User: Which surface of the target does this minibinder cover? The target is a bacterial MqsR family toxin from a type II toxin-antitoxin system.

Target: MVSRESILMTDTPYYSLEKIKRLLRNSDTRIITRRDRQEAAALGYADDDEMVDRVSQVTLDEFKKKMPSEDMPGYWQDVYNSIEPDGTKIYIKLQIREESGVIISFKRK

Starting binder: QFYYLNLGPFLDPDDREQAEKFLSRLARVMEEEGATREEYDRKVDEFMEWFVNENYGAGAPNATPETDERAKKILKAVKAALKAQ

A model of the two together, with the target as the first chain:
Amino acid sequence: MVSRESILMTDTPYYSLEKIKRLLRNSDTRIITRRDRQEAAALGYADDDEMVDRVSQVTLDEFKKKMPSEDMPGYWQDVYNSIEPDGTKIYIKLQIREESGVIISFKRK
Amino acid sequence: QFYYLNLGPFLDPDDREQAEKFLSRLARVMEEEGATREEYDRKVDEFMEWFVNENYGAGAPNATPETDERAKKILKAVKAALKAQ
Repeated sequence: MVSRESILMTDTPYYSLEKIKRLLRNSDTRIITRRDRQEAAALGYADDDEMVDRVSQVTLDEFKKKMPSEDMPGYWQDVYNSIEPDGTKIYIKLQIREESGVIISFKRK
Repeated sequence: QFYYLNLGPFLDPDDREQAEKFLSRLARVMEEEGATREEYDRKVDEFMEWFVNENYGAGAPNATPETDERAKKILKAVKAALKAQ
């Protein structure tokens, strides 16, 4: 059992970033929505594989915060702030649902 | 014991494939953990509400009153299908 304080007050991701990356590499265990695809296309990412490749480059140093999911009680969302080669700041929000990696947000900050 | 929803008539092909793969995994995981039918139905309902609204609802790309109405009809059909199990 993880203590309530460890979950709520630490600056560590709720979900393993390495596990998220593994799940996203397999299309059978990834979930990406039309909203995310549209926002990622505005950043120049042409398809799901390009979005997944970008997420694979995210590092723990880019972790910003974790927050509860309002729409699914008991689930969390891990927020990463990253930077494109041209200096554009991007916001990536990630989750795991029953062994599926979920991109919740992938957009310009 | 847990039933997989037939989403074929309700979703566009790519969305359907994504949803069906997840729901299939959800069913297997919850059966292995000994979950109740009520717990399973609740998780299906919660996922479908999020997924459908993100792809078809008012906040989705290229949203129109028609796509939002489609989202509501899909979710109503999902709830009816779960009750028919």

Model: It covers a hydrophobic patch around target I31, V102 and I104, flanked by basic R34 and R35 and acidic D28 and E98, mainly using its first two helices. All structures and binding changes here are computed predictions, not measurements.

User: Call the best design so far the parent. Binder Q18 touches target I31 and hydrogen bonds to the I32 backbone, while binder E54 touches T33 and pairs with R35. How would affinity compare with Q to Y at position 18 and E to P at position 54?

Model: Predicted affinity is far lower, and the mutant has no reliable placement on the target. Proline may disrupt helix 2 and tyrosine may crowd its site, but their effects cannot be separated.

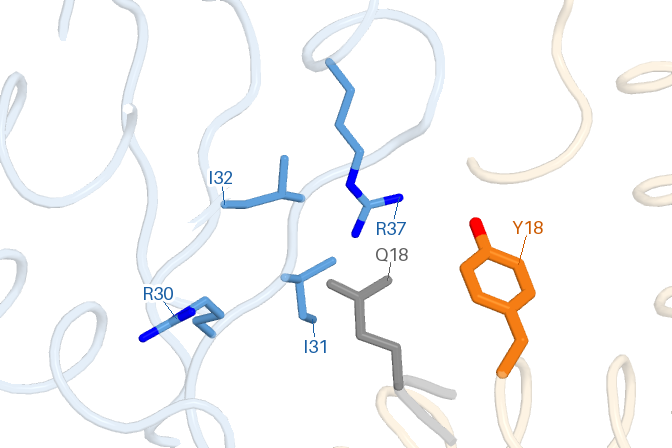
Q to Y at position 18, overlaid on the parent's pose near target I31 and I32, with the old side chain gray, the new one orange and target residues blue. In every panel, a dashed line is a polar contact in that particular model; the text follows the consensus of the predictions, so the two can differ.

User: Binder F51 also rests on target I31, and binder G59 grazes R35. Sort Q to L at position 18, F to Y at position 51 and G to L at position 59, taken together: stronger, weaker or unchanged?

Model: Much weaker in the prediction, with no dependable pose. Both replacements of Q18 plausibly sacrifice its hydrogen bond, though neither is tested alone.

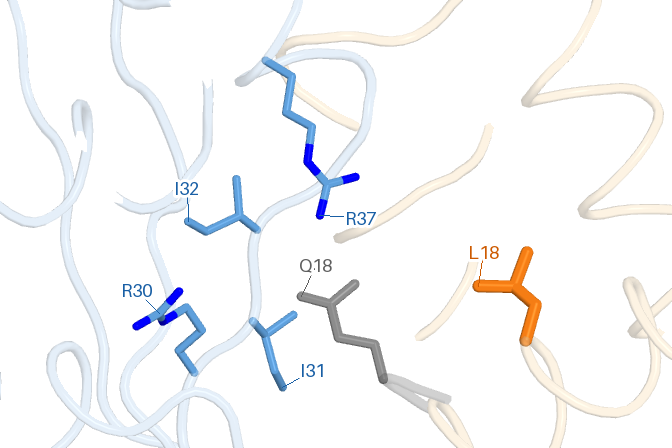
Q to L at position 18, overlaid on the parent's pose near target I31 and I32.

User: Binder L26 lies against target E98, and binder F47 against I31. Will L to M at position 26 with F to L at position 47 bind worse?

Model: Yes, it is predicted to bind far worse, and its position becomes uncertain. Both substitutions stay hydrophobic, which suggests that shape matters too.

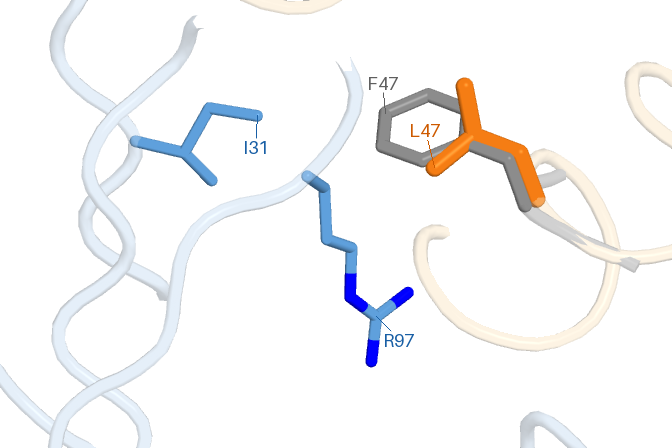
F to L at position 47 beside target I31 and R97.

User: Binder W50 spans target I31, T33, R97, V102 and I104. Does W to N at position 50 tighten or loosen binding?

Model: It loosens predicted binding greatly, leaving no convincing complex. A small polar amide probably cannot cover the hydrophobic patch as the broad indole ring does.

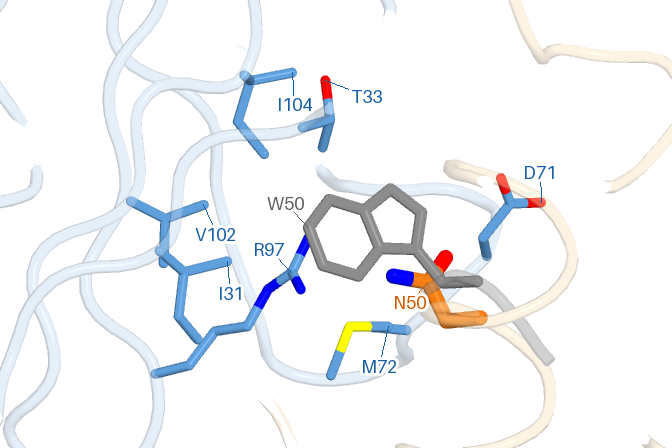
W to N at position 50 among target I31, T33, R97, V102 and I104.

User: Binder F22 contacts target I31, R97, E98 and S100. Where does F to Y at position 22 stand relative to the parent?

Model: Ahead in predicted binding, so it becomes the parent. Y22 loses the S100 contact, keeps the others and hydrogen bonds to E98. The ring apparently preserves the packing while its hydroxyl finds a partner at the patch's polar edge.

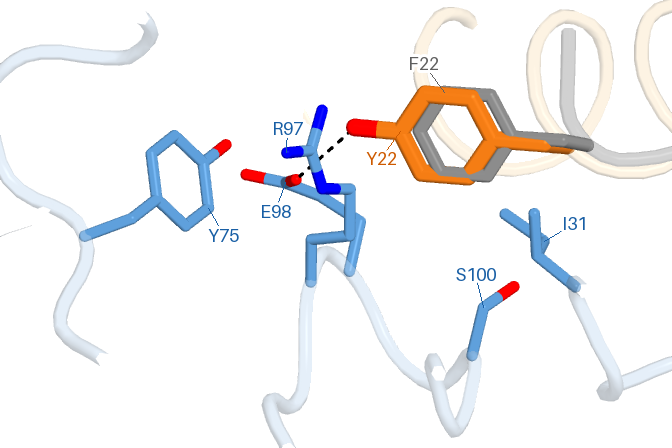
F to Y at position 22 with target I31, R97, E98 and S100.

User: Besides those Y22 contacts, binder K43 bonds with target Y75 and E98, and binder N55 touches T33 and R34, hydrogen bonding to the latter's backbone. Which way do Y to R at position 22, K to F at position 43 and N to E at position 55 push binding?

Model: Sharply downward, as modelled, with no trustworthy pose. Losing an aromatic ring and several polar links together could explain it, but no single culprit emerges.

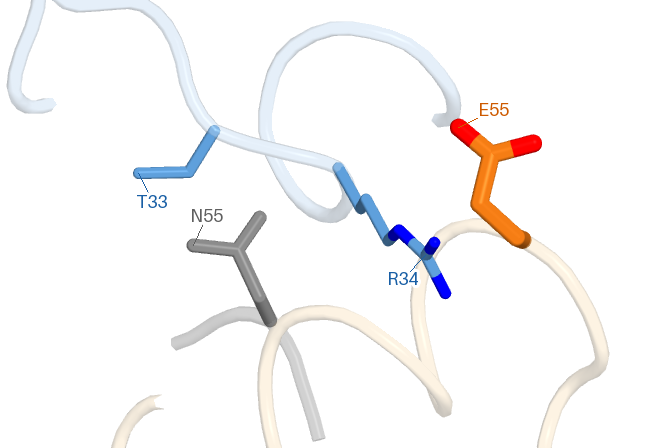
N to E at position 55, overlaid on the parent's pose near target T33 and R34.

User: Binder N55 holds the target R34 backbone, and binder Y56 leans on that same arginine. How would affinity compare with N to G at position 55 and Y to L at position 56?

Model: It is expected to be far lower. G55 only brushes R34, and L56 makes no lasting contact. The lost hydrogen bond and packing are likely causes, and glycine may also loosen the helix.

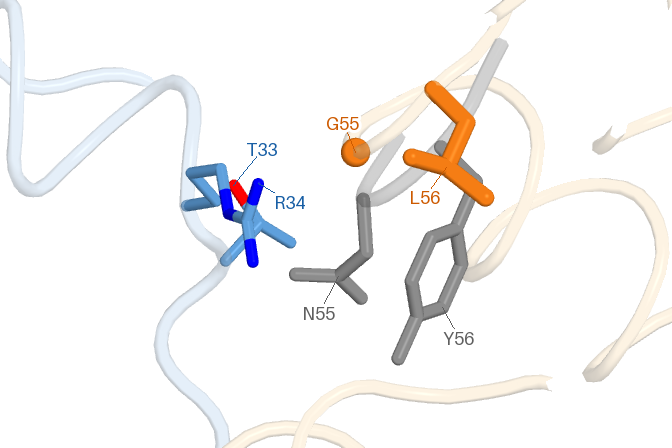
N to G at position 55 and Y to L at position 56 beside target T33 and R34.

User: Binder D15 forms a salt bridge with target R34, and binder P61, in a loop, touches R34, R35 and Q38. Is D to E at position 15 with P to L at position 61 stronger, weaker or unchanged?

Model: Stronger by prediction, and both substitutions carry forward. E15 pairs with R34 and R37. L61 touches Q38 and E39, and its backbone hydrogen bonds to Q38. Binder E54 also gains a backbone-to-backbone hydrogen bond with R35. Glutamate's longer reach may help, although the credit could belong to either substitution.

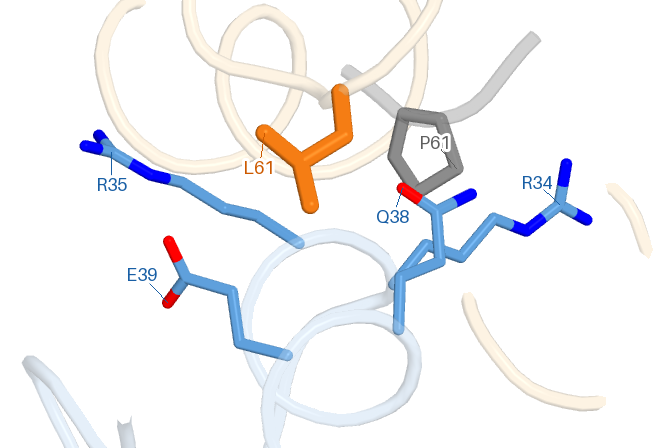
P to L at position 61 near target R34, R35, Q38 and E39.

User: Binder F47 now contacts target I31 and R97. Will F to L at position 47 alone bind worse?

Model: Yes, far worse in the model, with no reliable placement. Leucine probably cannot fill the ring's space. This substitution could also account for the earlier result when it was paired with M26.

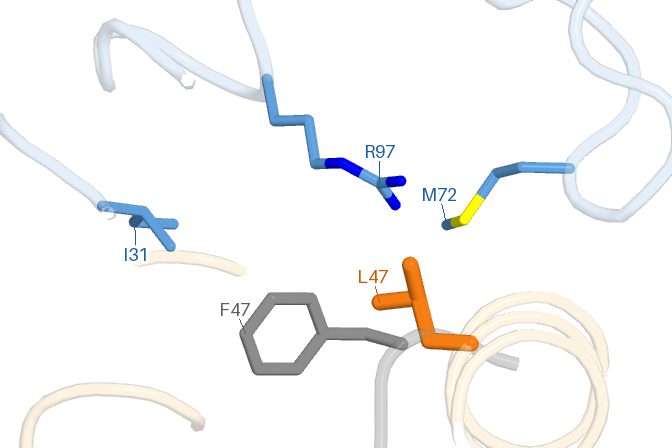
F to L at position 47, overlaid on the parent's pose near target I31, M72 and R97.

User: Binder K21 forms a salt bridge with target D28, and binder N55 still engages T33 and R34. With K to W at position 21 and N to G at position 55, is binding tightened or loosened?

Model: Greatly loosened, by the look of the prediction, and the pose is unresolved. Polar links probably go on both sides of the patch. G55 recurs in a poor mutant, though again with a companion.

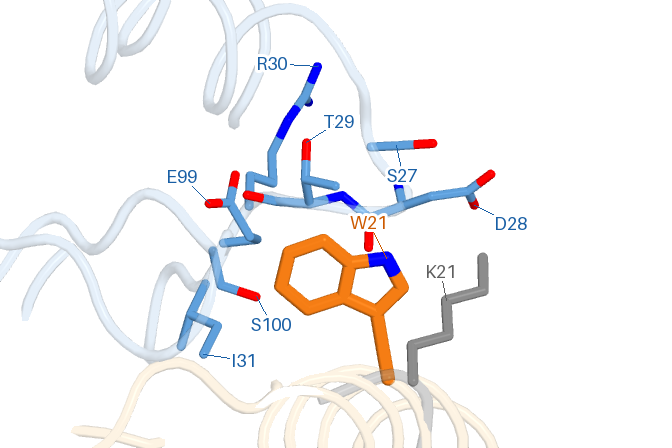
K to W at position 21, overlaid on the parent's pose near target D28 and T29.

User: Binder V29 touches target E98, while binder L82 in helix 3 has no regular target partner. Where does V to E at position 29 with L to K at position 82 stand?

Model: Behind the parent in predicted binding. E29 still touches E98 but brings negative charge close to it and E99, while K82 stays unengaged. Binder K43 loses its E98 salt bridge, and binder E46 and F47 lose contact with M72 and R97 respectively. Repulsion is a likely cause, though K82 could affect the fold.

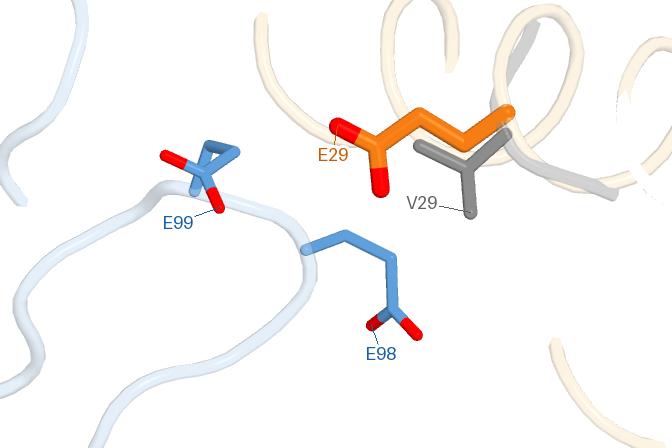
V to E at position 29 beside target E98 and E99.

User: Binder Y3 has no persistent target contact, binder E54 engages target T33 and R35, and binder L61 meets Q38 and E39. Which way do Y to K at position 3, E to N at position 54 and L to P at position 61 push binding?

Model: Upward in the prediction, making this the parent. K3 remains unengaged. N54 trades the R35 salt bridge for packing, keeping the backbone bond and T33 contact, and P61 again touches R34, R35 and Q38. Binder D14 gains a salt bridge with R37, and binder K43 reaches M72. The overall fit may improve, but no substitution's share is isolated.

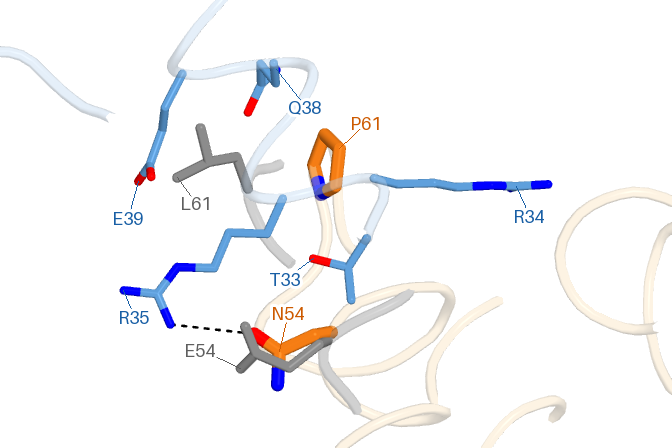
E to N at position 54 and L to P at position 61 near target T33, R34, R35 and Q38.

User: Imagine only L to W at position 26, where the leucine rests against target E98. How would affinity compare?

Model: Computed affinity is far lower. W26 still touches E98, but binder Y22 no longer packs against that residue, and binder P61 loses R35. The bulky ring may wedge its neighbours out of place.

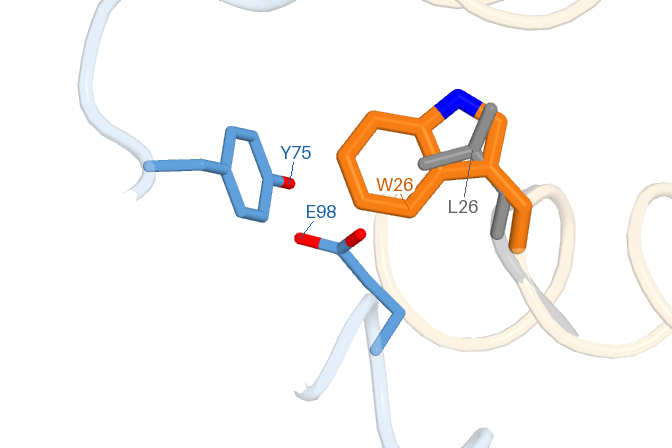
L to W at position 26 beside target Y75 and E98.

User: Binder D12, in a loop, forms a salt bridge with target R34. Is D to E at position 12 stronger, weaker or unchanged?

Model: About unchanged in the prediction, so the parent stays. E12 only skims R34, binder K43 loses its Y75 hydrogen bond, and binder Y56 loses R34. The contacts do not explain why this costs so little.

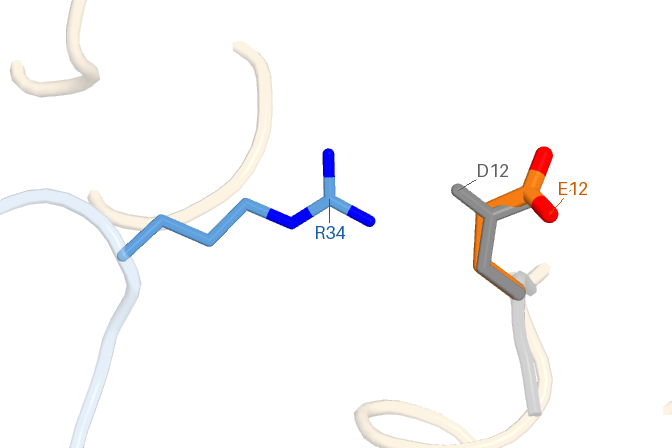
D to E at position 12 beside target R34.

User: Binder E46, F51 and Y56 touch target M72, I31 and R34 respectively. Will E to L at position 46, F to N at position 51 and Y to A at position 56 together bind worse?

Model: Yes, far worse as modelled, with no clear pose. Removing two aromatic rings probably strips packing from helix 2, while the effect of L46 is unknown.

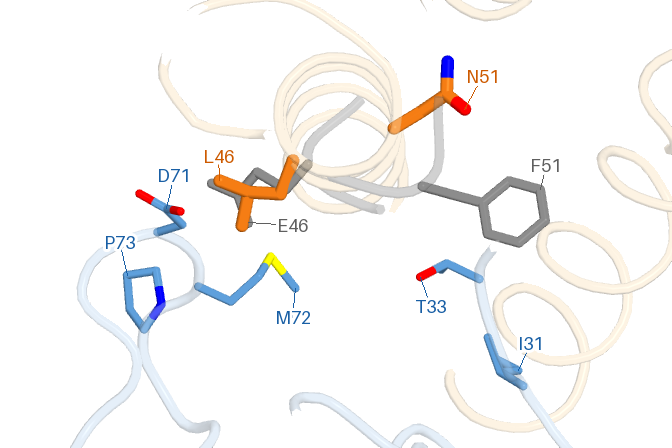
E to L at position 46 and F to N at position 51, overlaid on the parent's pose near target I31 and M72.

User: Binder Y22 sits against target I31, R97 and E98, binder N55 against T33 and R34, and binder P61 against R34, R35 and Q38. Do Y to E at position 22, N to D at position 55 and P to I at position 61 tighten or loosen binding?

Model: They loosen predicted binding greatly, and no dependable complex forms. E22 would put an acid near target E98, and D55 lacks asparagine's side-chain hydrogen bond donor. Either could contribute, as could the altered loop.

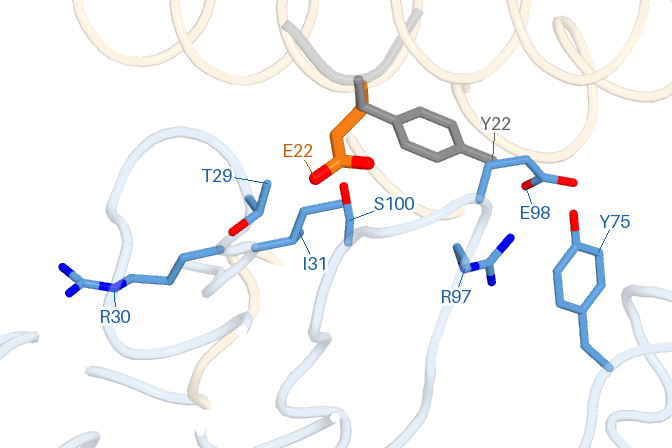
Y to E at position 22, overlaid on the parent's pose near target I31, R97 and E98.

User: Binder K43 touches target M72 and bonds with Y75 and E98, while binder Y56 lies against R34. Where does K to G at position 43 with Y to F at position 56 stand?

Model: Far behind the parent in predicted binding, with its placement uncertain. Glycine seems the likelier cause because it removes the lysine's links and favors a helix less, but the lost tyrosine hydroxyl may also matter.

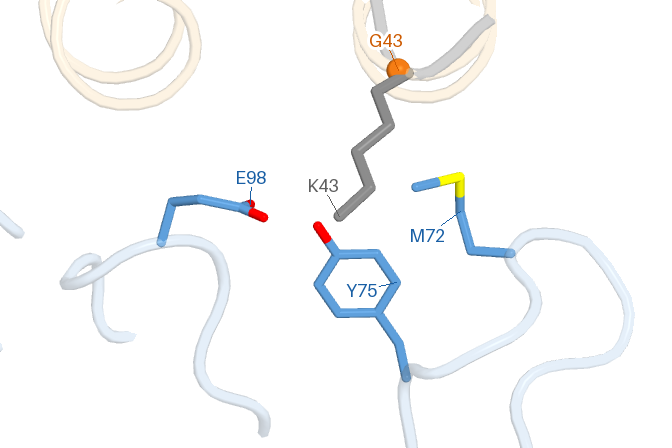
K to G at position 43, overlaid on the parent's pose near target M72, Y75 and E98.

User: Binder D14 pairs with target R37, and binder K21 with D28. Binder R25 touches T29 and E99 and hydrogen bonds to S100 and the D28 backbone. Which way do D to I at position 14, K to Y at position 21 and R to Q at position 25 push binding?

Model: Steeply downward in the prediction. The binder shifts, and none of the new residues holds a steady contact. Binder Y22 loses its E98 hydrogen bond, while binder V29 and K43 lose packing with E98 and M72 respectively. The original charged residues probably help position helix 1 together.

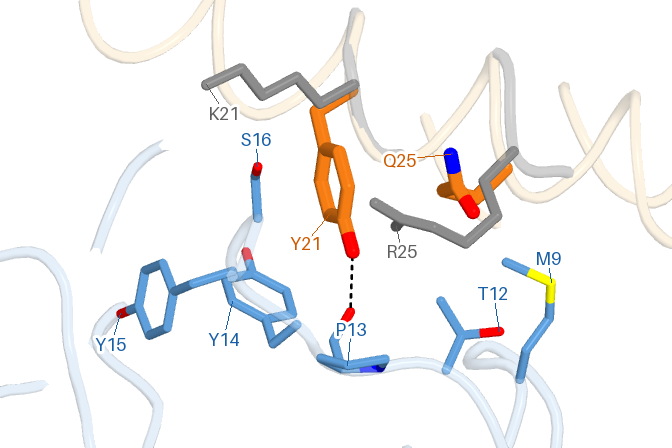
R to Q at position 25 and K to Y at position 21, with the parent overlaid on the mutant's pose near target M9, P13, Y14 and Y15.

User: Binder Y22 packs against target I31, R97 and E98 and hydrogen bonds to E98. How would affinity compare with only Y to R at position 22?

Model: Predicted affinity is far lower, with no credible pose. Although arginine might pair with E98, this site appears to need an aromatic ring, as in phenylalanine or tyrosine, more than a complementary charge.

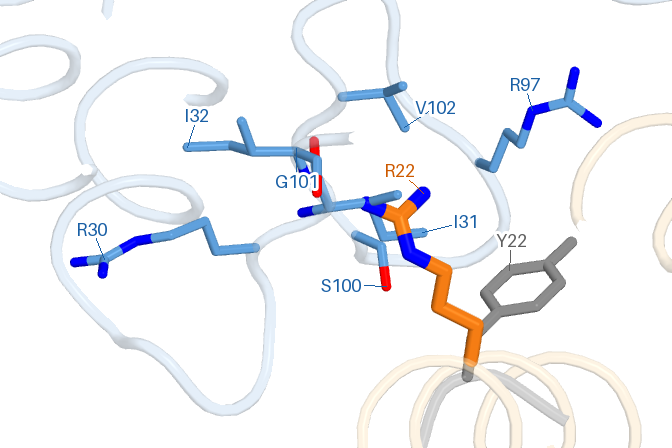
Y to R at position 22, overlaid on the parent's pose near target I31, R97 and S100.

User: Which design is best overall?

Model: The parent that acquires K3 and N54, which is predicted to bind far better than the start, with a confidently modelled interface.

Final binder: QFKYLNLGPFLDPDEREQAEKYLSRLARVMEEEGATREEYDRKVDEFMEWFVNNNYGAGAPNATPETDERAKKILKAVKAALKAQ

It carries Y to K at position 3, D to E at position 15, F to Y at position 22 and E to N at position 54. Position 61 is back to proline.

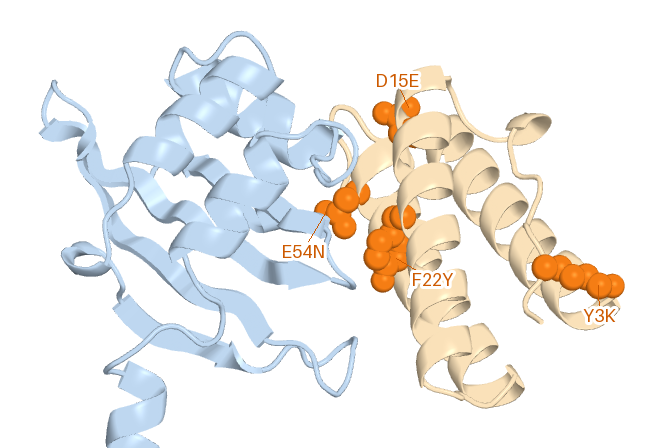
The whole final complex, with the target pale blue, the binder pale orange and side chains that differ from the start as orange spheres.

User: What does this target want from a binder?

Model: The predictions favor an aromatic cluster over target I31, made of binder Y22, F47, W50 and F51. Single substitutions support the first three, and tyrosine outdoes phenylalanine at position 22, probably by bonding to target E98.

Around that cluster, they favor matching charges, although this evidence comes mostly from combined substitutions. Binder K21, R25 and K43 face the target's acidic D28, E98 and E99, while binder D14 and E15 face the basic region of R34 and R37. Binder N54 and N55 hydrogen bond to the target backbone, with binder Y56 packing alongside. Position 12 accepts either acid, and both proline and leucine at position 61 appear in improved designs.

The predictions argue against shrinking or charging the aromatic cluster and against tryptophan at position 26. More tentatively, they disfavor an acid at position 29, replacing binder Q18 or N55, and putting glycine or proline at the contact positions of helix 2.